Interviewer: A tryptophan on one of the target's strands marks this site. The target is an HMA domain-containing protein from Sporocytophaga, possibly just one domain of it: METLQFKTNIKCGACVEKAGKALDEASEIKEWNVDINSNDKILTVKGDNISQEVVQKTLDKAGYKIVS

The starting nanobody, numbered sequentially rather than by an antibody scheme, is: QVQLQESGGGLVQAGGSLTLSCAVSGLKSDSYGGGWFRQAPGKEREFVAAISRSGDSTYYTDSVKGRFTISRDNAKNTVFLQMNSLKPEDTAVYYCAAFYGSGSSFWTEEKYVHYWGQGTQVTVSS

Structure prediction before any mutation:
Amino acid sequence: METLQFKTNIKCGACVEKAGKALDEASEIKEWNVDINSNDKILTVKGDNISQEVVQKTLDKAGYKIVS
Amino acid sequence: QVQLQESGGGLVQAGGSLTLSCAVSGLKSDSYGGGWFRQAPGKEREFVAAISRSGDSTYYTDSVKGRFTISRDNAKNTVFLQMNSLKPEDTAVYYCAAFYGSGSSFWTEEKYVHYWGQGTQVTVSS
């Protein structure tokens, strides 16, 4: 199980609701956490065979992005 | 603004039961994982129980398994902790916690908790 972290544009609870549904559906992503209280909105993901590409495609489905 | 308000604490004799409630405002009911931590006098705050955003998954520290049940009512945006078979060792201030995420490995680490309640005292007498 790998752990990766990304800066995102997931800014609020409603945003987490949408992004979270997409993250929950991605089979590669076993666990995730979004720190919306920080400026960077850090998404931490844990899973097998995860990559930035997997996470980016997952967030795109919900209308969100990895930033910088 | 986000508020987590605990209620239901009190004094109970060993073997008794209490139900803690955490009323959540300012968060959408299916956007956060709920949890309970506790802190006994002179000790570090420790994880007790957690429940996923949907309510489908629960996790407990070993010392409370079989005695405590975490649940949630998303229509009321409330998280509950049913505490049965209480022991003097369960005496602590109990804190409601909210966590933006999914997964059991995050719930045992305080650094991933995004909001805390004020705490409610539970005292179990022998």

Where do they meet?

Designer: Mostly where the nanobody's CDR3 lies along the target's strand around that tryptophan, W32. Every structure and binding effect here is a model's prediction, with no assay behind it. Mutations are in the nanobody, and the residues they touch are the target's. Each trial modifies the template, the best design so far.

Interviewer: In CDR3, G101 grazes W32 and N33, while F106 rests against E31, W32, N33, T44 and K46. Does G101I/F106N bind less well than the template?

Designer: Yes, by prediction, and no reliable pose emerges. Either mutation could be responsible.

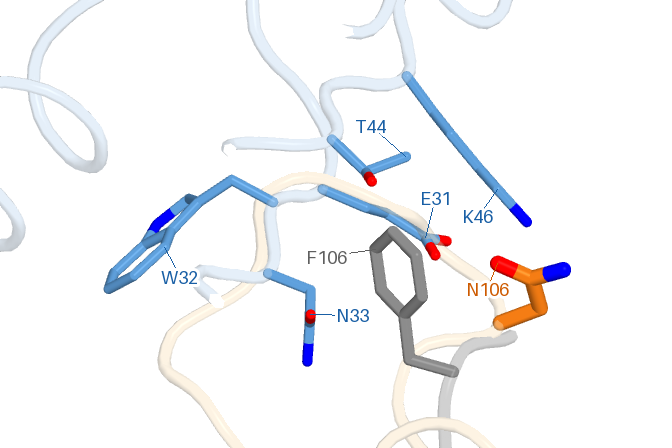
F106N overlaid on the earlier pose near E31, W32 and K46, with the old side chain gray, the new orange and target residues blue. Here and below, any dashes link polar atoms that lie close in one sampled model; the discussion ignores those that don't recur across predictions.

Interviewer: Is F106D alone, on that same patch, expected to enhance or reduce affinity?

Designer: Reduce it, with an uncertain pose. A carboxylate beside the target's E31 may be repelled.

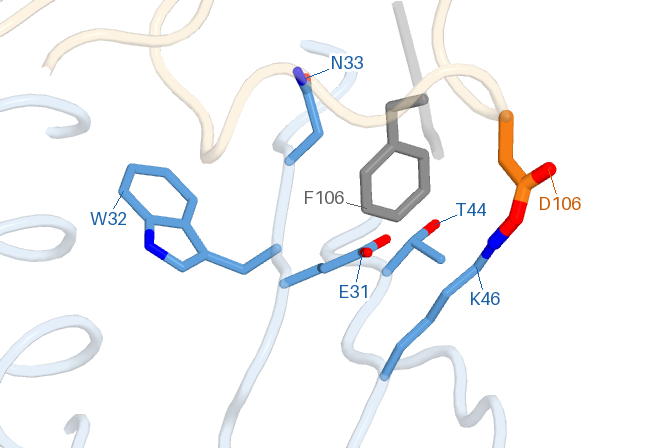
F106D with target E31, W32, N33, T44 and K46.

Interviewer: Y100 contacts G13, V16 and I36 and hydrogen-bonds through its backbone to N33 and V34. S102 pairs backbones with W32. Does Y100K/S102N improve or worsen binding?

Designer: Worsens it, the model says, without settling on a pose. Lysine may suit the greasy V16 patch poorly, though it isn't tested alone.

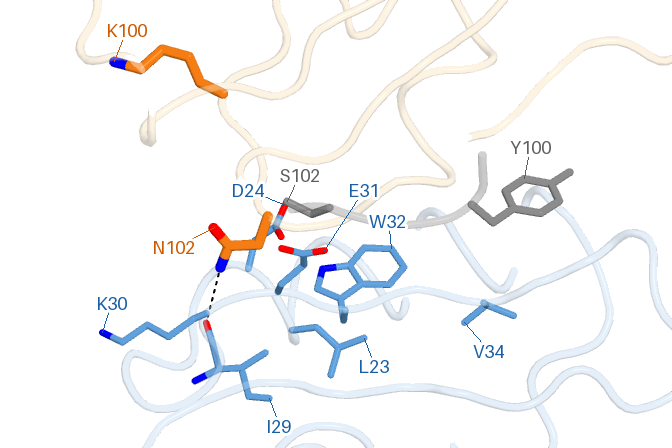
Y100K/S102N with target D24, E31, W32 and V34.

Interviewer: F99, like G101, sits by N33. What's F99E/G101E likely to do?

Designer: Likely diminish binding. The pose is unreliable, but added negative charge plausibly clashes with a site already carrying E17, E31 and D35.

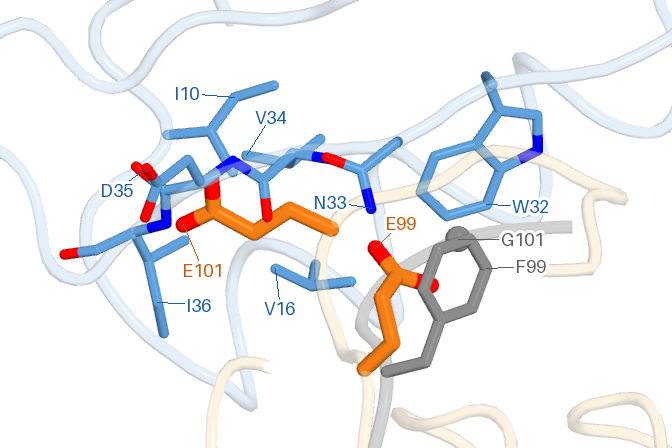
F99E/G101E overlaid on the earlier pose near target W32, N33 and D35.

Interviewer: S105 hydrogen-bonds to E31 and K46. Does G101P/S105R, also replacing the glycine by W32, bind less well?

Designer: Yes, it's predicted weaker, with no dependable placement. Proline restricts the backbone and arginine removes a hydroxyl; either might matter.

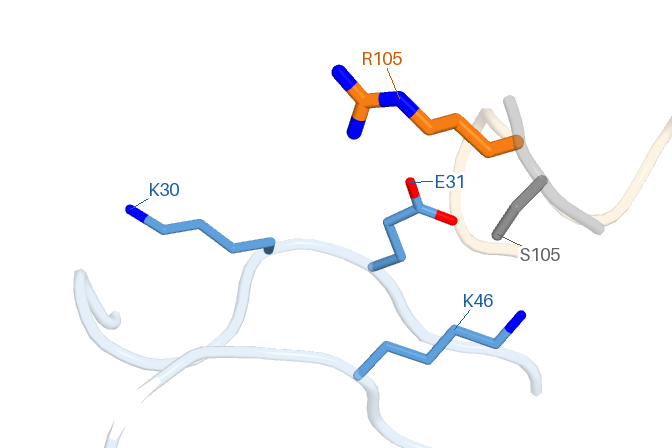
S105R overlaid on the earlier pose near target K30, E31 and K46.

Interviewer: Back to the ring lying across E31 to N33. Is F106T expected to enhance or reduce affinity?

Designer: Neither, so the template stays. Threonine only brushes K46, and contacts don't explain why losing so much packing is tolerated. The ring is apparently dispensable, though the replacement matters.

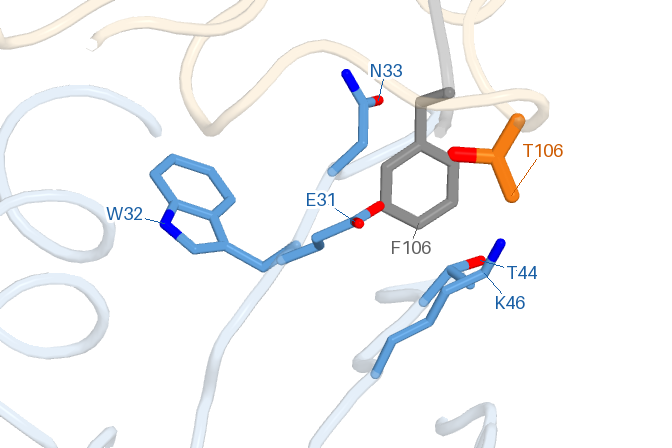
F106T with target E31, W32, N33, T44 and K46.

Interviewer: F99 leans on N33. Does F99Q improve or worsen binding?

Designer: Improves it in the prediction, making a new template. Glutamine keeps the packing and adds a hydrogen bond to N33, probably because one amide suits another. The nanobody's S102 also gains hydrogen bonds to W32, while Y100 trades its V34 and I36 contacts for E17.

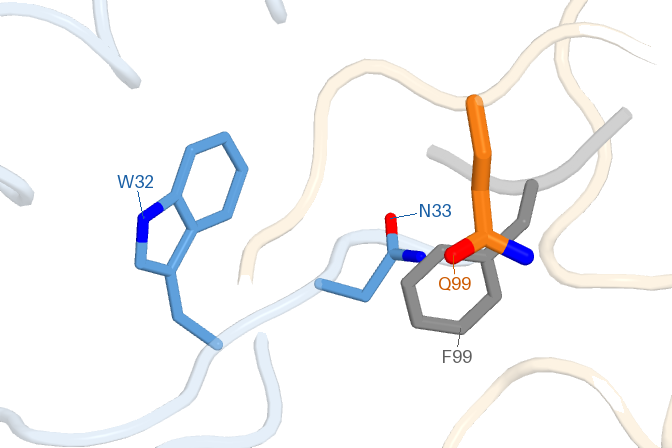
F99Q with target W32 and N33.

Interviewer: Y112 in CDR3 lies against N33 and D35, and G101 still skims W32. What's G101F/Y112F likely to do?

Designer: Likely diminish binding, leaving the pose in doubt. A ring at 101 may crowd the loop, but the lost tyrosine hydroxyl could also count.

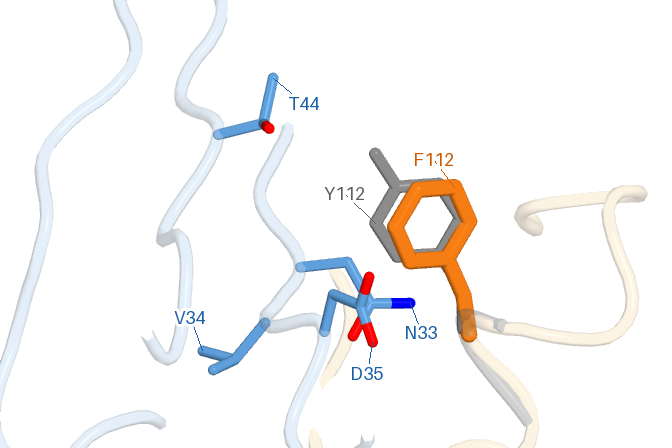
Y112F overlaid on the earlier pose near target N33, V34 and D35.

Interviewer: Does G101P alone, given how lightly the glycine touches W32 and N33, bind less well?

Designer: Yes, far less well by prediction, with no trustworthy pose. The loop may need glycine's flexibility or small size, however few contacts it makes.

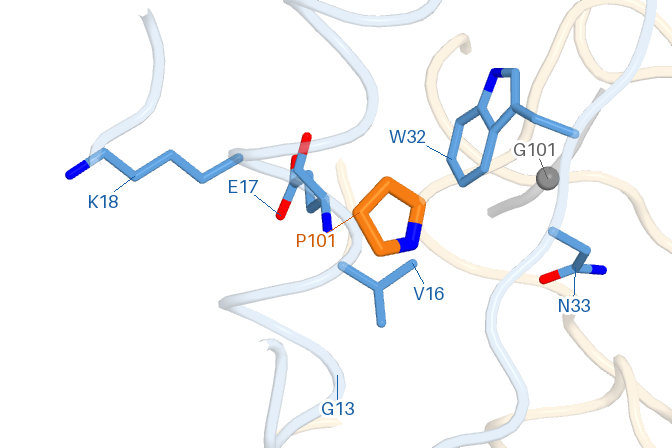
G101P overlaid on the earlier pose near target V16, W32 and N33.

Interviewer: S105 bonds to E31 and K46. H114, late in CDR3, bonds to N33 and V34's backbone and touches I36. Is S105T/H114S expected to enhance or reduce affinity?

Designer: Enhance it, and both carry forward. Threonine keeps serine's bonds and packs against E31, while S114 swaps histidine's contacts for a backbone bond to N37. The nanobody's K28 gains a salt bridge with E17. The credit can't be divided.

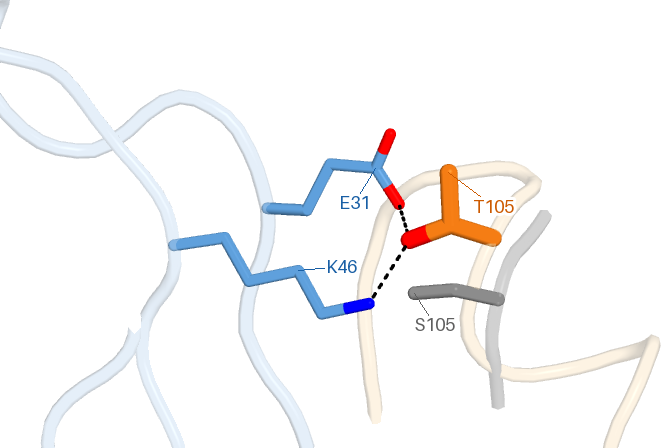
S105T with target E31 and K46.

Interviewer: Y100 now covers G13, V16, V34 and I36, and S102 lies along W32. Does Y100L/S102L improve or worsen binding?

Designer: Worsens it greatly, as modelled. Both leucines keep their backbone pairing, but L100 packs against only V16 and I36, and the nanobody's R53 slips off W32. Those losses seem small for such a drop.

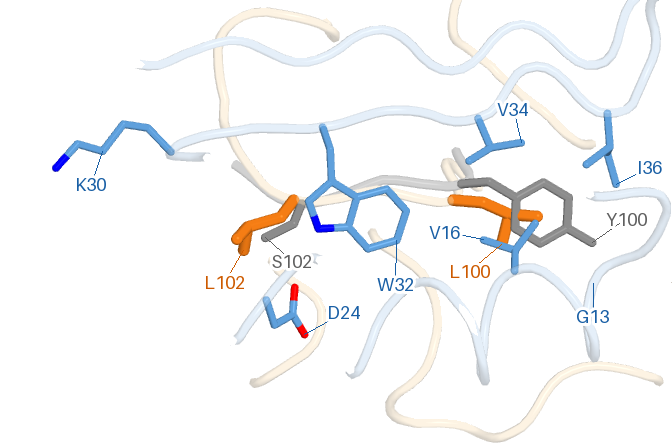
Y100L/S102L with target G13, V16, W32 and I36.

Interviewer: Q99 now just grazes N33, and T105 bonds to E31 and K46. What's Q99N/T105S likely to do?

Designer: Likely nothing, so the template stands. Asparagine also grazes N33, and serine keeps the bonds, suggesting the hydroxyl matters more than the methyl.

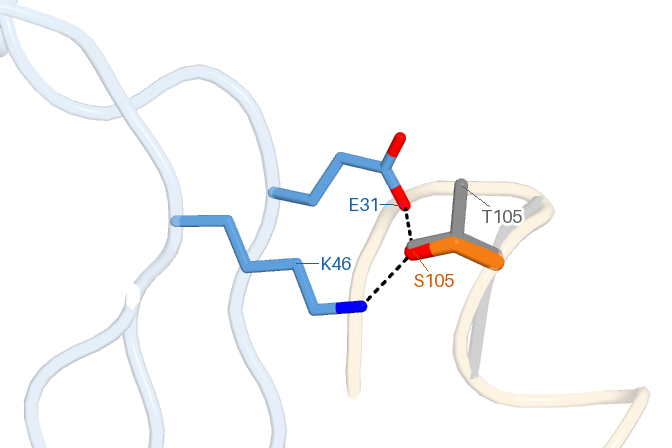
T105S with target E31 and K46.

Interviewer: K28 in CDR1 forms that salt bridge with E17. Does K28H/T105R, also removing the hydroxyl between E31 and K46, bind less well?

Designer: Yes, predicted binding is much weaker. H28 touches E17 without the bridge. R105 gains a salt bridge with E31 but loses the bond to K46, whose positive charge may repel it. Either change could be costly.

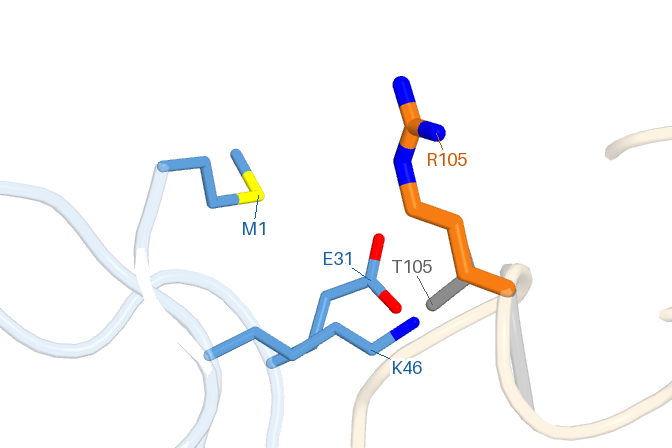
T105R with target M1, E31 and K46.

Interviewer: S102 pairs with W32, and Y112 packs against N33 and bonds to it through the backbone. Is S102A/Y112D expected to enhance or reduce affinity?

Designer: Reduce it sharply, with no credible pose. I suspect replacing a ring with an acid near the target's D35, but the alanine isn't cleared.

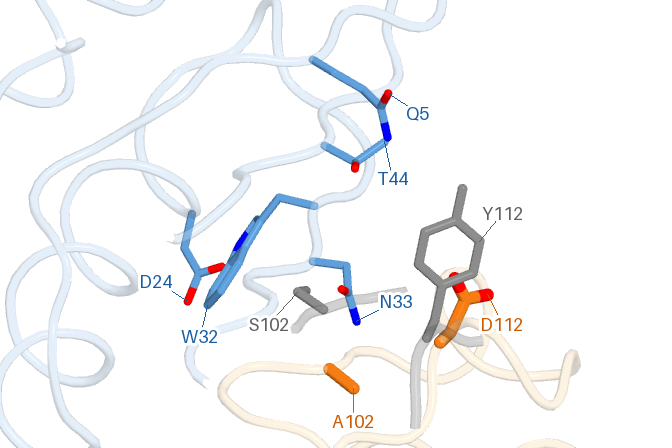
S102A/Y112D overlaid on the earlier pose near target D24, W32 and N33.

Interviewer: R53 in CDR2 forms a salt bridge with D24 and touches W32; Y100 covers the V16 patch. Does R53K/Y100W improve or worsen binding?

Designer: Worsens it considerably, the model says, and the pose is unresolved. Lysine may not reproduce arginine's reach, or tryptophan may be too bulky.

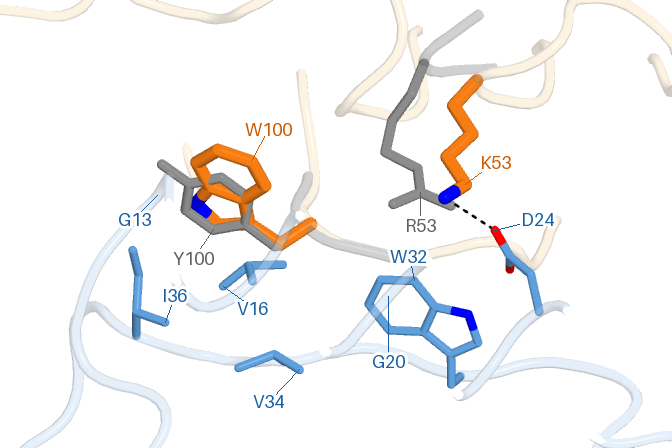
R53K/Y100W with target V16, D24, W32 and I36.

Interviewer: What's G101T/T105I likely to do, changing the glycine by W32 and the threonine bonded to E31 and K46?

Designer: Likely diminish binding a great deal. T101 gains a hydrogen bond to W32's backbone, but I105 merely packs against E31. The new bond apparently can't offset the lost ones, or the loss of glycine.

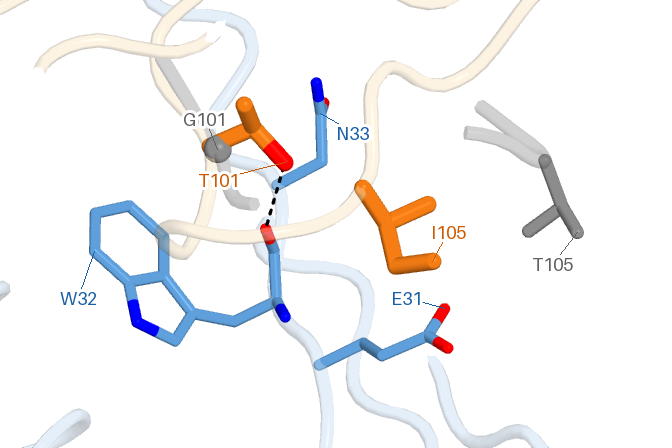
G101T/T105I with target E31, W32 and N33, the old binder overlaid on the new pose.

Interviewer: S102 lies along W32, and S114 has a backbone bond to N37. Does S102L/S114H bind less well?

Designer: No, it's predicted to bind better and becomes the template. The pose shifts, and K28 loses its bridge. L102 keeps the pairing and packing with W32, while the restored histidine touches V16 and I36 and bonds to N33 and V34's backbone. S102L also featured in a large drop, so its surroundings probably matter.

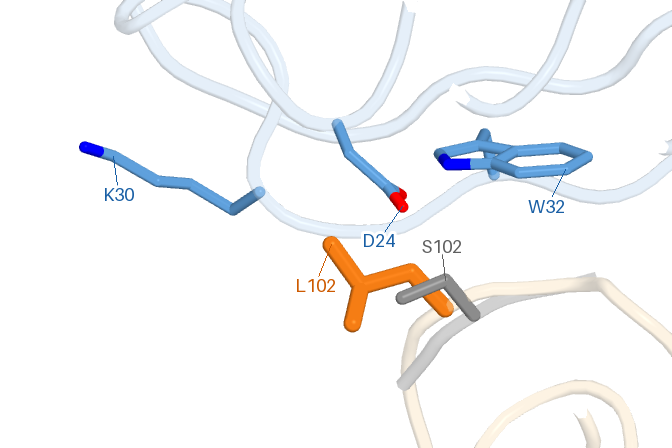
S102L with target D24, K30 and W32.

Interviewer: Q99 again bonds to N33, and Y100 contacts G13, V16 and E17. Is Q99N/Y100L expected to enhance or reduce affinity?

Designer: Enhance it, and both are kept. N99 holds the N33 bond, L100 packs against V16 and E17, and the nanobody's L27 and Y115 now reach E17. The leucine pair that fared badly earlier works alongside N99 and H114, perhaps because histidine helps cover V16 and I36.

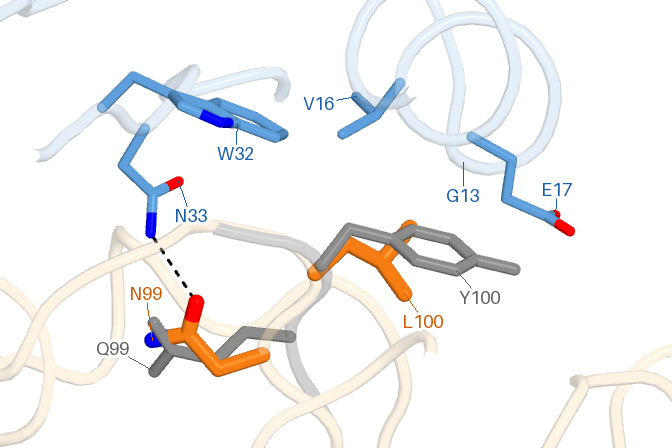
Q99N/Y100L with target V16, E17 and N33.

Interviewer: L102 rests on W32, and S104 in CDR3 hardly meets E31. Does L102G/S104T improve or worsen binding?

Designer: Worsens it markedly in the prediction. G102 keeps the backbone pairing but loses the packing. T104 gains a backbone bond to E31, while T105 loses its bond to K46. Uncovering the tryptophan is a plausible cause, though not isolated.

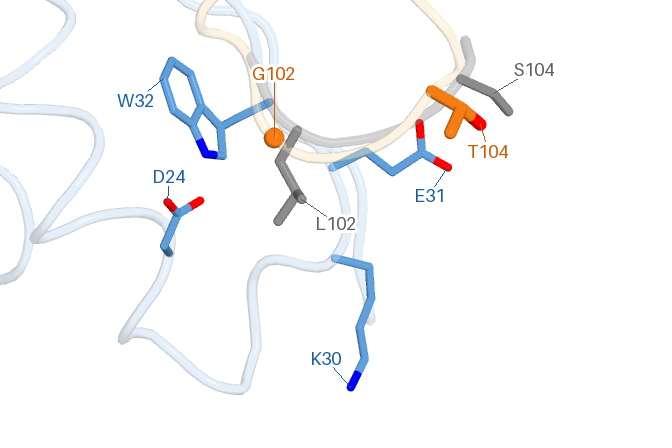
L102G/S104T with target D24, E31 and W32.

Interviewer: Which design comes out best?

Designer: The one carrying F99N/Y100L/S102L/S105T, predicted to bind far better than the start, with a confidently modelled interface: QVQLQESGGGLVQAGGSLTLSCAVSGLKSDSYGGGWFRQAPGKEREFVAAISRSGDSTYYTDSVKGRFTISRDNAKNTVFLQMNSLKPEDTAVYYCAANLGLGSTFWTEEKYVHYWGQGTQVTVSS

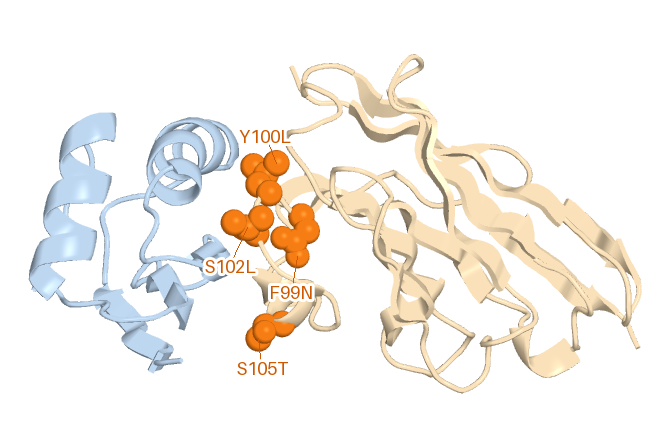
The final complex, target pale blue and nanobody pale orange, with side chains that differ from the start as orange spheres.

Interviewer: So what does this target want?

Designer: The predictions favor a CDR3 running along the target's E31 to D35, with glycine at 101 and a residue at 102 that pairs backbones with W32 and packs against it. They favor an amide at 99 for N33, a small hydroxyl at 105 for E31 and K46, and leucine or tyrosine at 100 over V16, depending on its neighbors. The best design also keeps R53 opposite D24, Y112 against N33 and D35, H114 by V34 and I36, and Y115 bonded to E17. F106 packs broadly, though threonine is tolerated on the starting design.

They disfavor proline at 101 and aspartate at 106. From paired mutations, and so less surely, they also warn against other replacements at 101, acids at 99 or 112, arginine or isoleucine at 105, and glycine at 102.